# A nanobody interface with a bacterial plasmid stabilization system protein

The target is a bacterial plasmid stabilization system protein: MNYRVVFSSQAQEQLVELYRYIAEAASHDVAAQYTDAIVSYCESLRTFPLRGTPRDDVRPGLRITNYRKRTVIAFAVDADMVSIIGIFYGGRDHEALLREGGGIA

The starting nanobody, numbered sequentially along its chain, is: QVQLVETGGGLVQPGGSLRLSCTASGFTYNIYYQRWVRQAPGKGLEWLSGINARIRLKTYADSVKGRFTISRDNAKNTLYLQMNSLQPDDTAVYFCAANDPSDDPDSFYKPGKSYWGQGTQVTVSS

This is the structural model for those sequences.
């Protein structure tokens, strides 16, 4: 079964932020390669969407997987769709950030 | 064999606009990163803008953000750079570039080969 993979606006913004971080730290080519590898990994969920760890304790329907230890990918599977909710780089506290949507700050 | 051909350069007055085109041929799959880079007289290469067509990720250098817009027409296999509010310091040779996928899938990270167009001259002068 093939799922459709879609990226939330938050995930897209996080990719832009990561791109800019890597581009300043190394180069635009390195930034493009790294962020595209993350996107390709996310798109691979279209065939094996139930990988990673269920984290309903953080957010109902949430699943979490890692890309190369530095990147946490938060996603949900619903019907024929995989929704990429967030992309968290560099040991950021993804659980706290994912819970913020449920709380009023 | 990947070929990139830029067109649309020329002479324009300050405050004017130009649209550059970059037509690609020889791509078979997965153009994942295309970009515009310029080289002003006596200066090195300056990255301006990039696009990942697979996820519609567009990024811009601070020096051109708000004035330049990158876009792509998939039917024409053509990358564009719309340049508005041009000033004399935008005078440069403008290149488009693209990368193919890595040729070593077992490597931790190994970028694919970069392909460059011939460049198109943009001159902003009174």
């Amino acid at each position: 079964m093939n799922y459709r993979v879609v990226f939330s606006s938050q995930a897209q913004e996080q990719l832009v932020e990561l791109y800019r971080y890597i581009a300043e730290a190394a180069s635009h080519d390195v930034a493009a390669q790294y962020t595209d590898a993350i996107v390709s990994y996310c798109e691979s969920l279209r065939t094996f969407p139930l990988r990673g760890t269920p984290r309903d304790d953080v957010r109902p329907g949430l699943r979490i997987t890692n890309y190369r230890k530095r990147t946490v990918i938060a996603f949900a599977v619903d019907a024929d769709m995989v929704s990429i909710i967030g992309i968290f780089y560099g040991g950021r506290d993804h659980e706290a950030l994912l819970r913020e949507g449920g709380g009023i700050a | 064999q990947v070929q990139l051909v830029e067109t649309g350069g020329g002479l324009v007055q300050p405050g004017g606009s130009l649209r550059l085109s970059c037509t690609a041929s020889g791509f078979t799959y997965n153009i994942y990163y295309q970009r515009w880079v310029r080289q002003a007289p006596g200066k090195g290469l300056e990255w301006l803008s990039g696009i990942n067509a697979r996820i519609r990720l567009k990024t811009y250098a601070d020096s051109v953000k708000g004035r330049f817009t990158i876009s792509r027409d998939n039917a024409k296999n053509t990358l564009y750079l719309q340049m508005n509010s041009l000033q004399p310091d935008d005078t440069a040779v403008y290149f488009c570039a693209a990368n193919d996928p890595s040729d070593d899938p077992d490597s931790f990270y190994k970028p694919g080969k970069s392909y460059w167009g011939q460049g198109t001259q943009v001159t902003v002068s009174s």

All structures and binding outcomes described here come from computation rather than experiment.

## CDR2 and CDR3 against the target helices

The first variant changes the nanobody's tyrosine 32 to histidine, leucine 57 to threonine and proline 111 to tryptophan, and predicted affinity falls sharply. Originally, binder Tyr32 rests against target Asp36 and binder Leu57 against target Val16, while the proline grazes target Gln33. The variant cannot be placed reliably, leaving the cause unresolved.

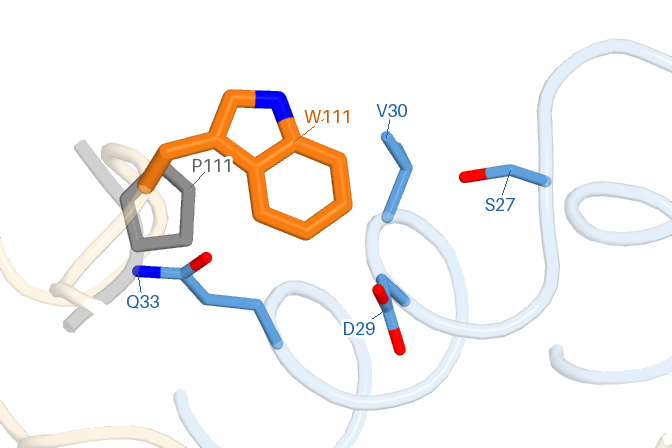
Proline 111 to tryptophan, with the old side chain gray, the new one orange, and target Ser27, Asp29, Val30 and Gln33 blue. Throughout, dashed lines are the polar contacts of just the one model drawn; the discussion ignores those that don't recur across predictions.

Changing leucine 57 to phenylalanine alone is predicted to diminish binding. No dependable complex emerges, but the surface at target Val16 may accommodate leucine more readily than a larger, rigid ring.

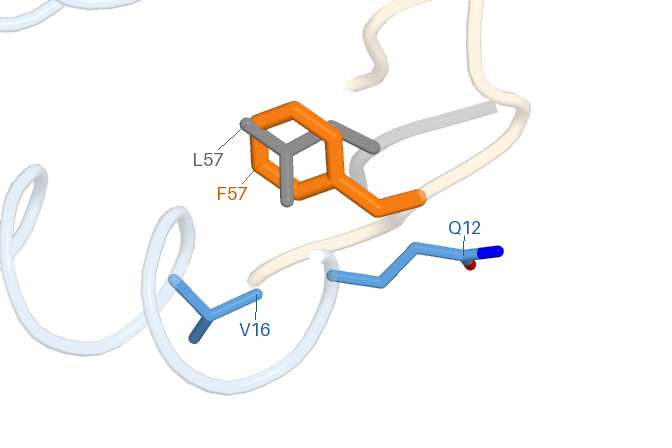
Leucine 57 to phenylalanine, beside target Gln12 and Val16.

Combining aspartate 100 to threonine, aspartate 106 to glycine and phenylalanine 108 to tyrosine is predicted to boost binding, and this variant becomes the current lead. Where binder Phe108 only brushes target Arg68, the tyrosine makes a backbone hydrogen bond with target Gln33. Binder Thr100 and Gly106 make no lasting contact, although removing two negative charges may suit this acidic surface. Packing also improves at binder Tyr32 and Tyr33, but no substitution can be credited individually.

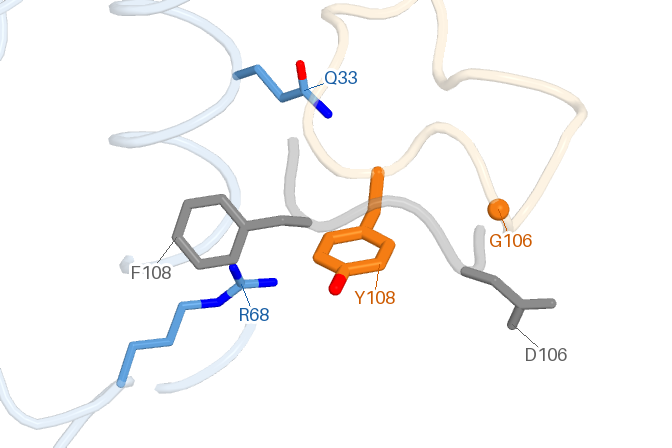
Phenylalanine 108 to tyrosine and aspartate 106 to glycine, with target Gln33 and Arg68 and the old binder superimposed on the new pose.

With tyrosine 32 to phenylalanine, isoleucine 55 to proline and proline 111 to aspartate, the nanobody is predicted to bind much more weakly. Binder Phe32 retains the tyrosine's contacts, but position 55 leaves target Phe7 and Val39 for Leu15 and Val16. The nanobody shifts and loses hydrogen bonds to target Tyr19 and Asp36, perhaps because proline reshapes CDR2.

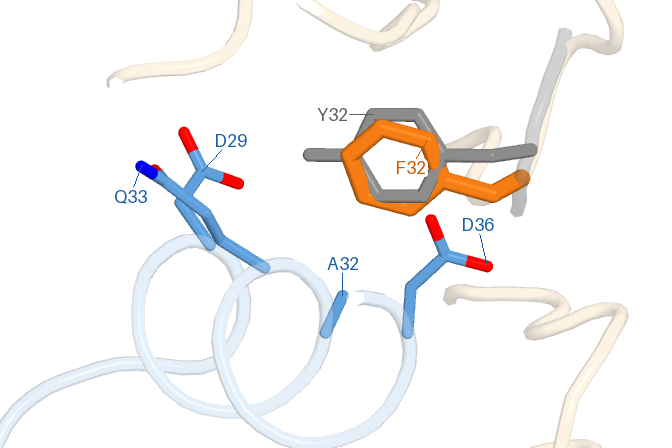
Tyrosine 32 to phenylalanine, near target Ala32, Gln33 and Asp36.

Changing tyrosine 33 to leucine, isoleucine 55 to phenylalanine and proline 111 to serine is strongly disfavored by the calculation. In the current lead, binder Tyr33 both packs against and hydrogen-bonds to target Tyr19. Leucine cannot supply that bond, and phenylalanine may crowd target Phe7 and Val39, though the new arrangement is uncertain.

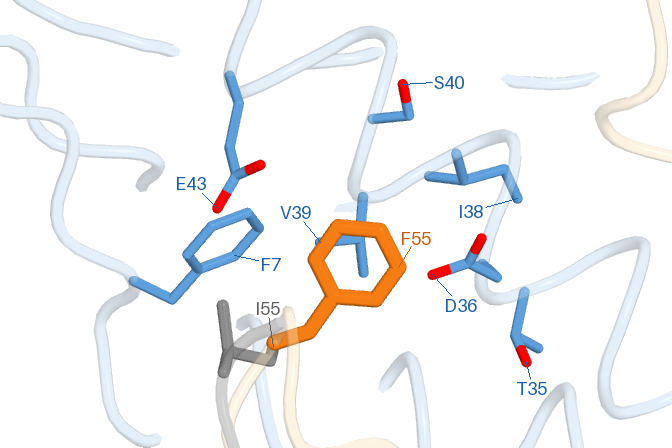
Isoleucine 55 to phenylalanine, overlaid on the earlier pose near target Phe7 and Val39.

Predicted affinity falls on changing asparagine 52 to leucine, leucine 57 to isoleucine and proline 111 to serine. Binder position 52 trades a hydrogen bond with target Asp36 for packing against target Ala32 and Thr35, while binder Ile57 misses target Gln12. Binder Ser111 gains a backbone hydrogen bond with target Gln33, apparently too little to offset packing lost here and elsewhere.

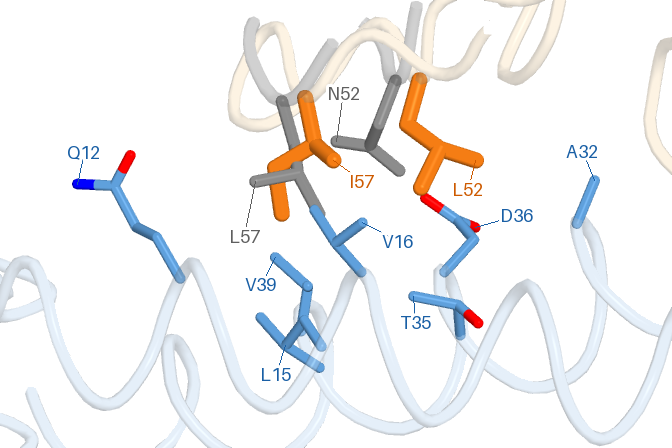
Leucine 57 to isoleucine and asparagine 52 to leucine, with target Gln12, Val16, Thr35 and Asp36.

## The surface around target Tyr19 and Asp36

Together, tyrosine 32 to histidine, tyrosine 33 to isoleucine and proline 111 to glutamine are predicted to be very harmful. The nanobody moves, its His32 scarcely reaches target Asp36, and its Ile33 no longer engages target Tyr19. The smaller side chains seem unable to cover the same helical surface.

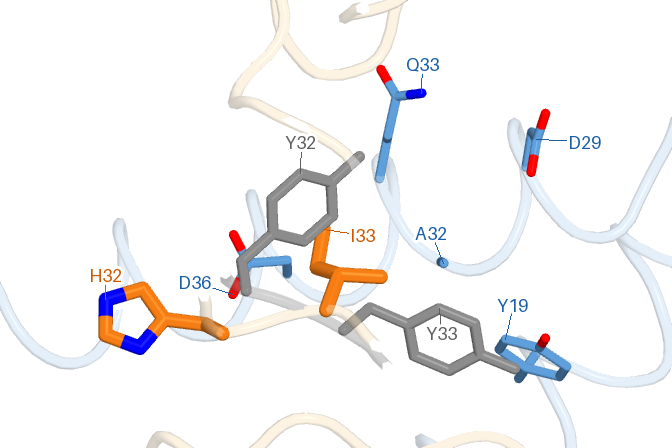
Tyrosine 33 to isoleucine and tyrosine 32 to histidine, near target Tyr19, Ala32 and Asp36.

Predicted affinity rises on changing asparagine 52 to methionine, proline 111 to aspartate and glycine 112 to serine, and all three enter the current lead. Binder Met52 gives up the hydrogen bond with target Asp36 to lie against target Tyr19 and Thr35, which may suit a flexible nonpolar chain. Binder Asp111 loses the proline's packing, while Ser112 beside it adds a backbone hydrogen bond with target Gln33. Their contributions cannot be separated.

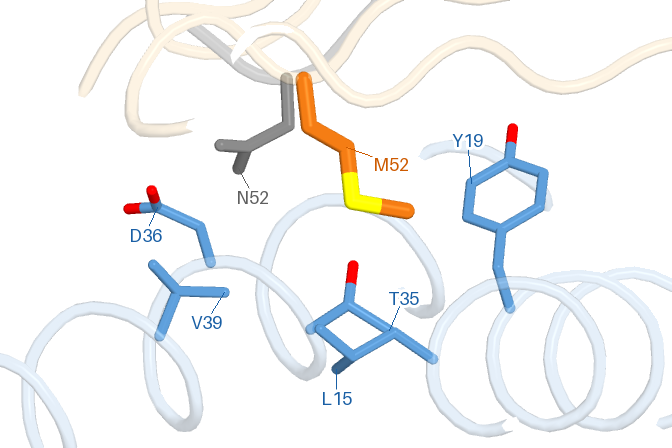
Asparagine 52 to methionine, among target Leu15, Tyr19, Thr35 and Asp36.

A variant carrying tyrosine 32 to serine, tyrosine 33 to valine and arginine 54 to asparagine is predicted to bind far more weakly. The salt bridges from binder Arg54 to target Asp36 and Glu43 disappear, as does the hydrogen bond to target Tyr19. In the shifted complex, the serine and asparagine hydrogen-bond to those acids, but these neutral partners appear not to compensate.

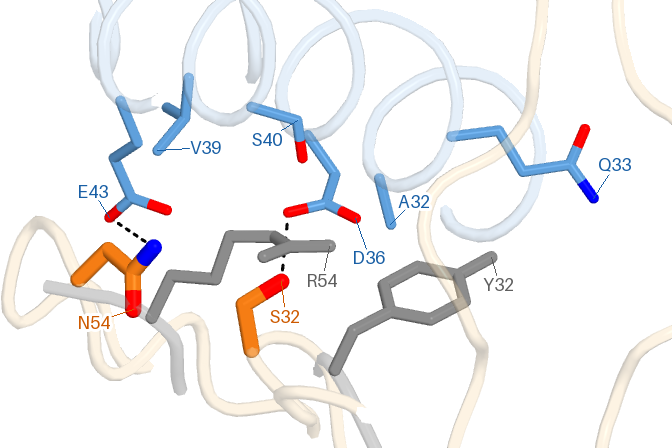
Arginine 54 to asparagine and tyrosine 32 to serine, with target Asp36, Val39 and Glu43.

Changing tyrosine 32 to asparagine, tyrosine 33 to asparagine and arginine 54 to lysine is predicted to diminish binding greatly. No trustworthy placement results. Lysine preserves the charge that pairs with target Asp36 and Glu43, so charge alone seems insufficient when both rings and arginine's forked tip are lost.

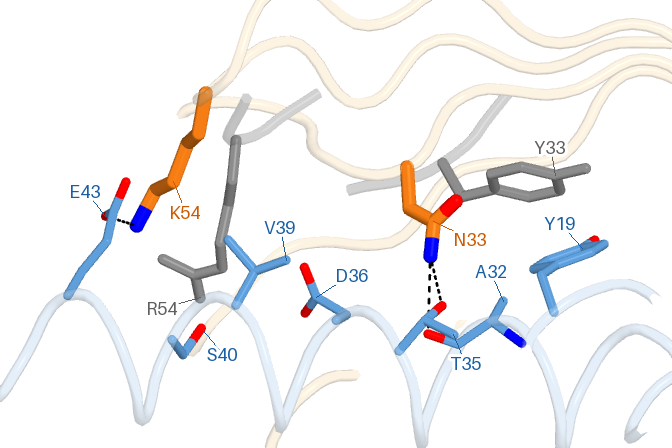
Arginine 54 to lysine and tyrosine 33 to asparagine, with target Tyr19, Asp36 and Glu43.

## The acidic face from target Asp29 to Glu43

The combination of arginine 35 to histidine, aspartate 111 to tyrosine and serine 114 to glycine is disfavored by the calculation. Binder Arg35 forms a salt bridge with target Asp29, which the shorter, mostly neutral histidine hardly reaches. That loss is the likeliest cause, since the other two positions have little target contact before or after.

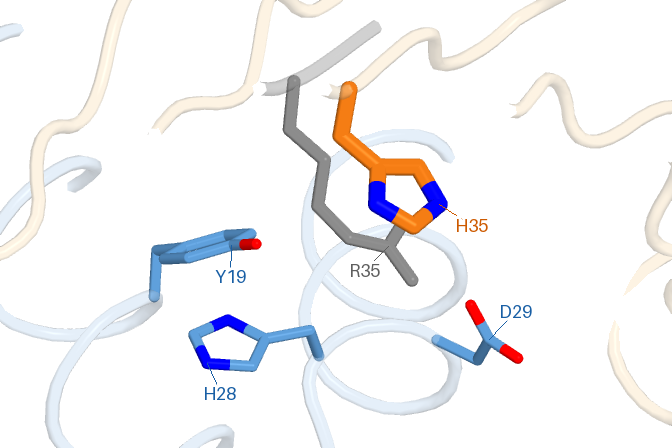
Arginine 35 to histidine, near target Tyr19, His28 and Asp29.

With tyrosine 33 to isoleucine, arginine 54 to asparagine and lysine 110 to leucine, predicted affinity falls steeply. The groups that bond to target Tyr19, Asp36 and Glu43 are removed, and the binding geometry becomes uncertain. Whether binder Leu110 keeps the lysine's backbone hydrogen bond with target Gln33 is unknown.

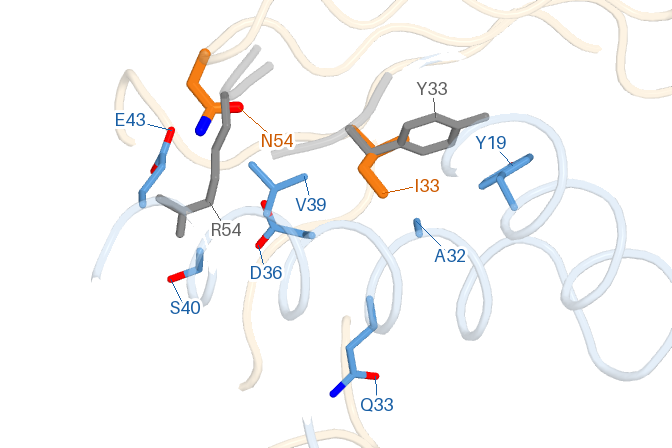
Arginine 54 to asparagine and tyrosine 33 to isoleucine, overlaid on the earlier pose near target Tyr19, Asp36 and Glu43.

Changing tyrosine 32, arginine 54 and aspartate 111 each to leucine is predicted to be severely harmful. In the displaced nanobody, Leu32 retains only target Asp36 as a partner, and binder Leu54 only target Val39. Nonpolar contact appears a poor replacement for the arginine's salt bridges and the tyrosine's broad ring.

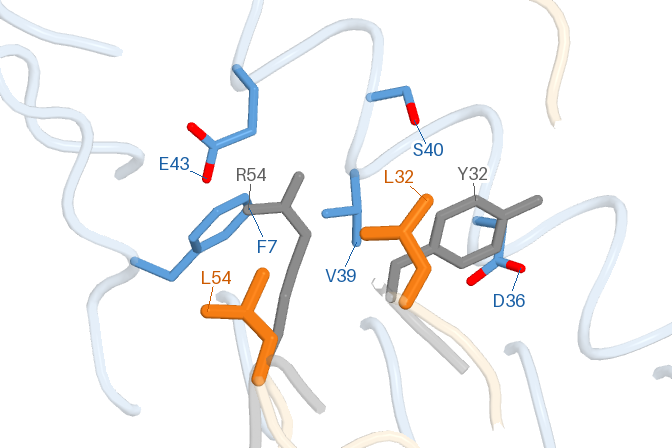
Arginine 54 and tyrosine 32 to leucine, near target Asp36, Val39 and Glu43, with the old binder superimposed on the new pose.

On its own, arginine 35 to leucine is predicted to diminish binding drastically. Leucine cannot form the salt bridge with target Asp29, and the nanobody finds no convincing orientation. This isolated substitution, consistent with the histidine variant, suggests that the site needs a long, positively charged side chain.

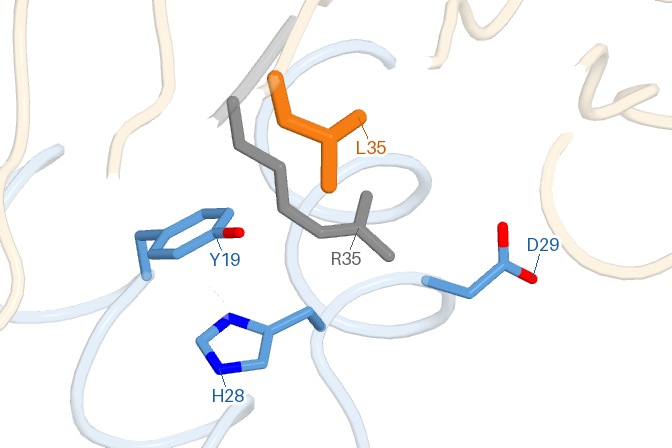
Arginine 35 to leucine, near target Tyr19, His28 and Asp29.

Combining tyrosine 33 to threonine, asparagine 99 to serine and serine 112 to aspartate is heavily disfavored by the calculation. The original residues hydrogen-bond with target Tyr19, Asp29 and Gln33, respectively. Shorter side chains may miss the first two, and the added acid may be repelled, but no reliable structure supports either idea.

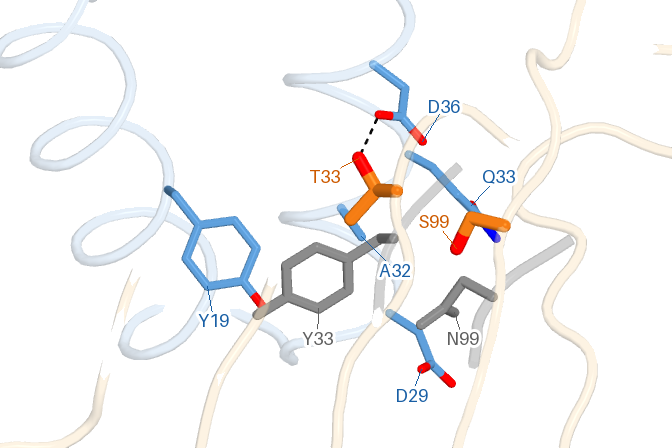
Tyrosine 33 to threonine and asparagine 99 to serine, with target Tyr19, Asp29 and Gln33.

After changing tyrosine 32 to tryptophan, arginine 35 to phenylalanine and methionine 52 to histidine, predicted affinity falls a long way. The complex is poorly defined. Removing the salt bridge with target Asp29 could suffice, so little can be concluded about the tryptophan or histidine.

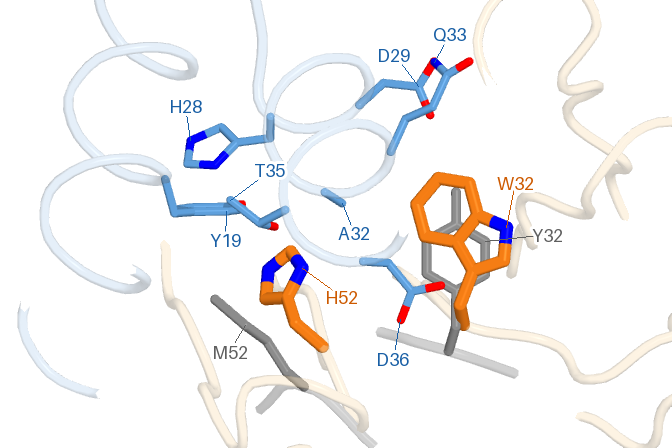
Tyrosine 32 to tryptophan and methionine 52 to histidine, with target Tyr19, Ala32, Thr35 and Asp36.

## CDR2 beside target Val16

With lysine 58 to proline alone, the nanobody is predicted to bind more tightly and becomes the current lead. Both residues merely skim target Val16, so direct contact does not explain the gain. Binder Met52 now also reaches target Leu15, and proline may steady the loop in a favorable shape.

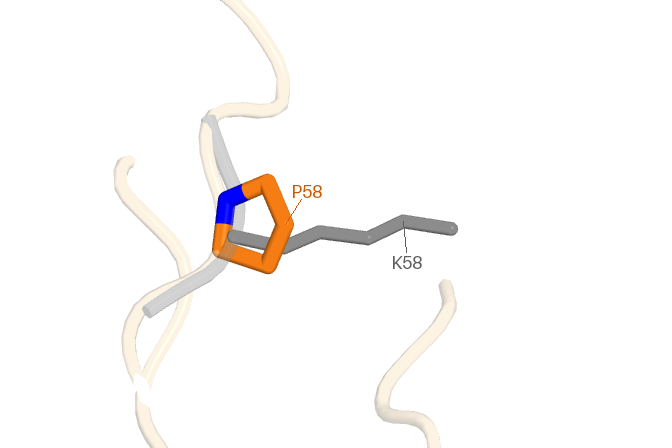
Lysine 58 to proline, with no target residue near enough to draw.

With tyrosine 33 to leucine, leucine 57 to isoleucine and threonine 59 to serine, the nanobody is predicted to bind much more weakly. Binder Leu33 still lies against target Tyr19 and Ala32 but lacks the hydrogen bond, and binder Ile57 loses target Leu15 and Val16. Either loss may matter, whereas binder Ser59 maintains its contact with target Val16.

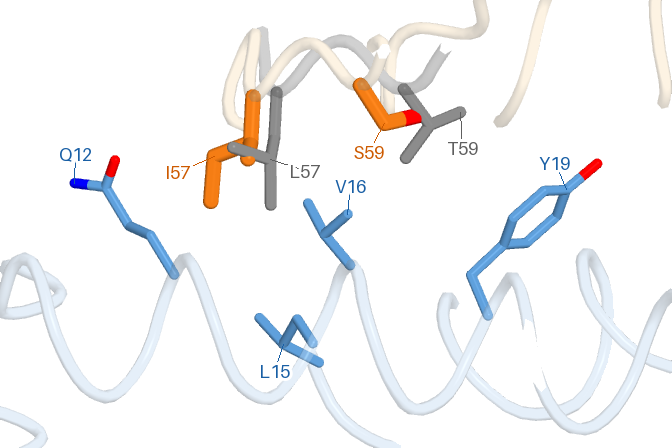
Leucine 57 to isoleucine and threonine 59 to serine, beside target Gln12, Leu15, Val16 and Tyr19.

Changing tyrosine 33 to glutamate, leucine 57 to threonine and threonine 59 to glutamine is predicted to be highly harmful. The variant's placement is unresolved, but these more polar side chains plausibly sacrifice packing around target Val16 and Tyr19, while glutamate brings negative charge toward an acidic helix.

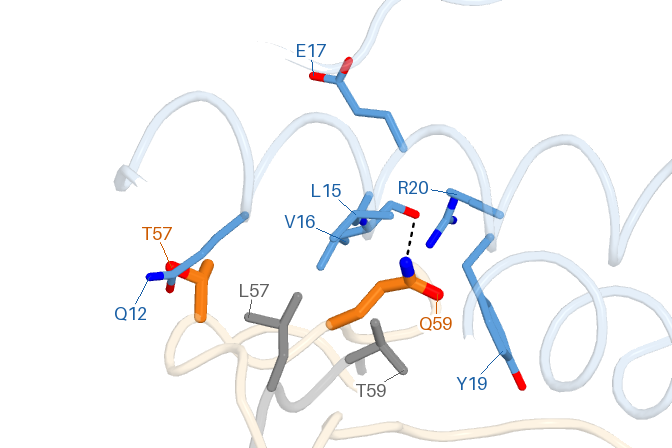
Threonine 59 to glutamine and leucine 57 to threonine, beside target Leu15, Val16 and Tyr19.

## The interface as a whole

The best design is the lead that acquired lysine 58 to proline: QVQLVETGGGLVQPGGSLRLSCTASGFTYNIYYQRWVRQAPGKGLEWLSGIMARIRLPTYADSVKGRFTISRDNAKNTLYLQMNSLQPDDTAVYFCAANTPSDDPGSYYKDSKSYWGQGTQVTVSS

It differs from the start by Met52, Pro58, Thr100, Gly106, Tyr108, Asp111 and Ser112, and is predicted to bind far more tightly, through a confidently modelled interface.

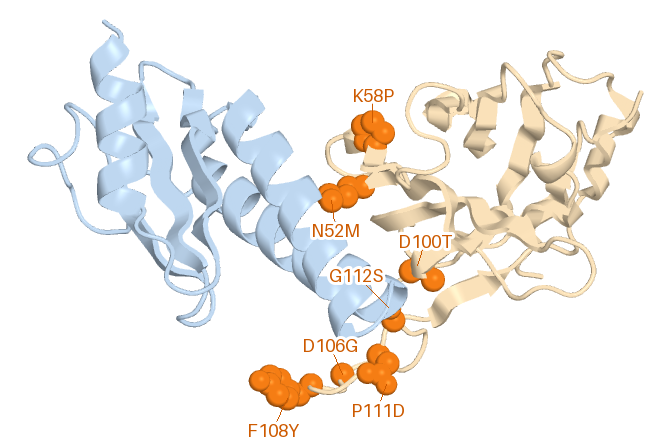
The final complex, with the target pale blue, the binder pale orange and side chains that differ from the start as orange spheres.

The predictions favor long, positive side chains opposite the target's acids: binder Arg35 at target Asp29, and binder Arg54 at target Asp36 and Glu43. They also favor binder Tyr32 and Tyr33 across the helical surface, the latter hydrogen-bonding to target Tyr19. Of these four, only Arg35 is tested alone. Binder Asn99 adds a hydrogen bond to target Asp29, and binder Asp62 a salt bridge to target Arg20.

Against the nonpolar patch of target Phe7, Leu15, Val16, Tyr19 and Val39, the favored design places binder Met52, Ile55 and Leu57, with proline at 58. CDR3 appears more adaptable, and its favored combinations coincide with backbone hydrogen bonds to target Gln33. The calculations argue against neutralizing either arginine, shrinking the paired tyrosines, or putting an aromatic or beta-branched side chain at binder position 57.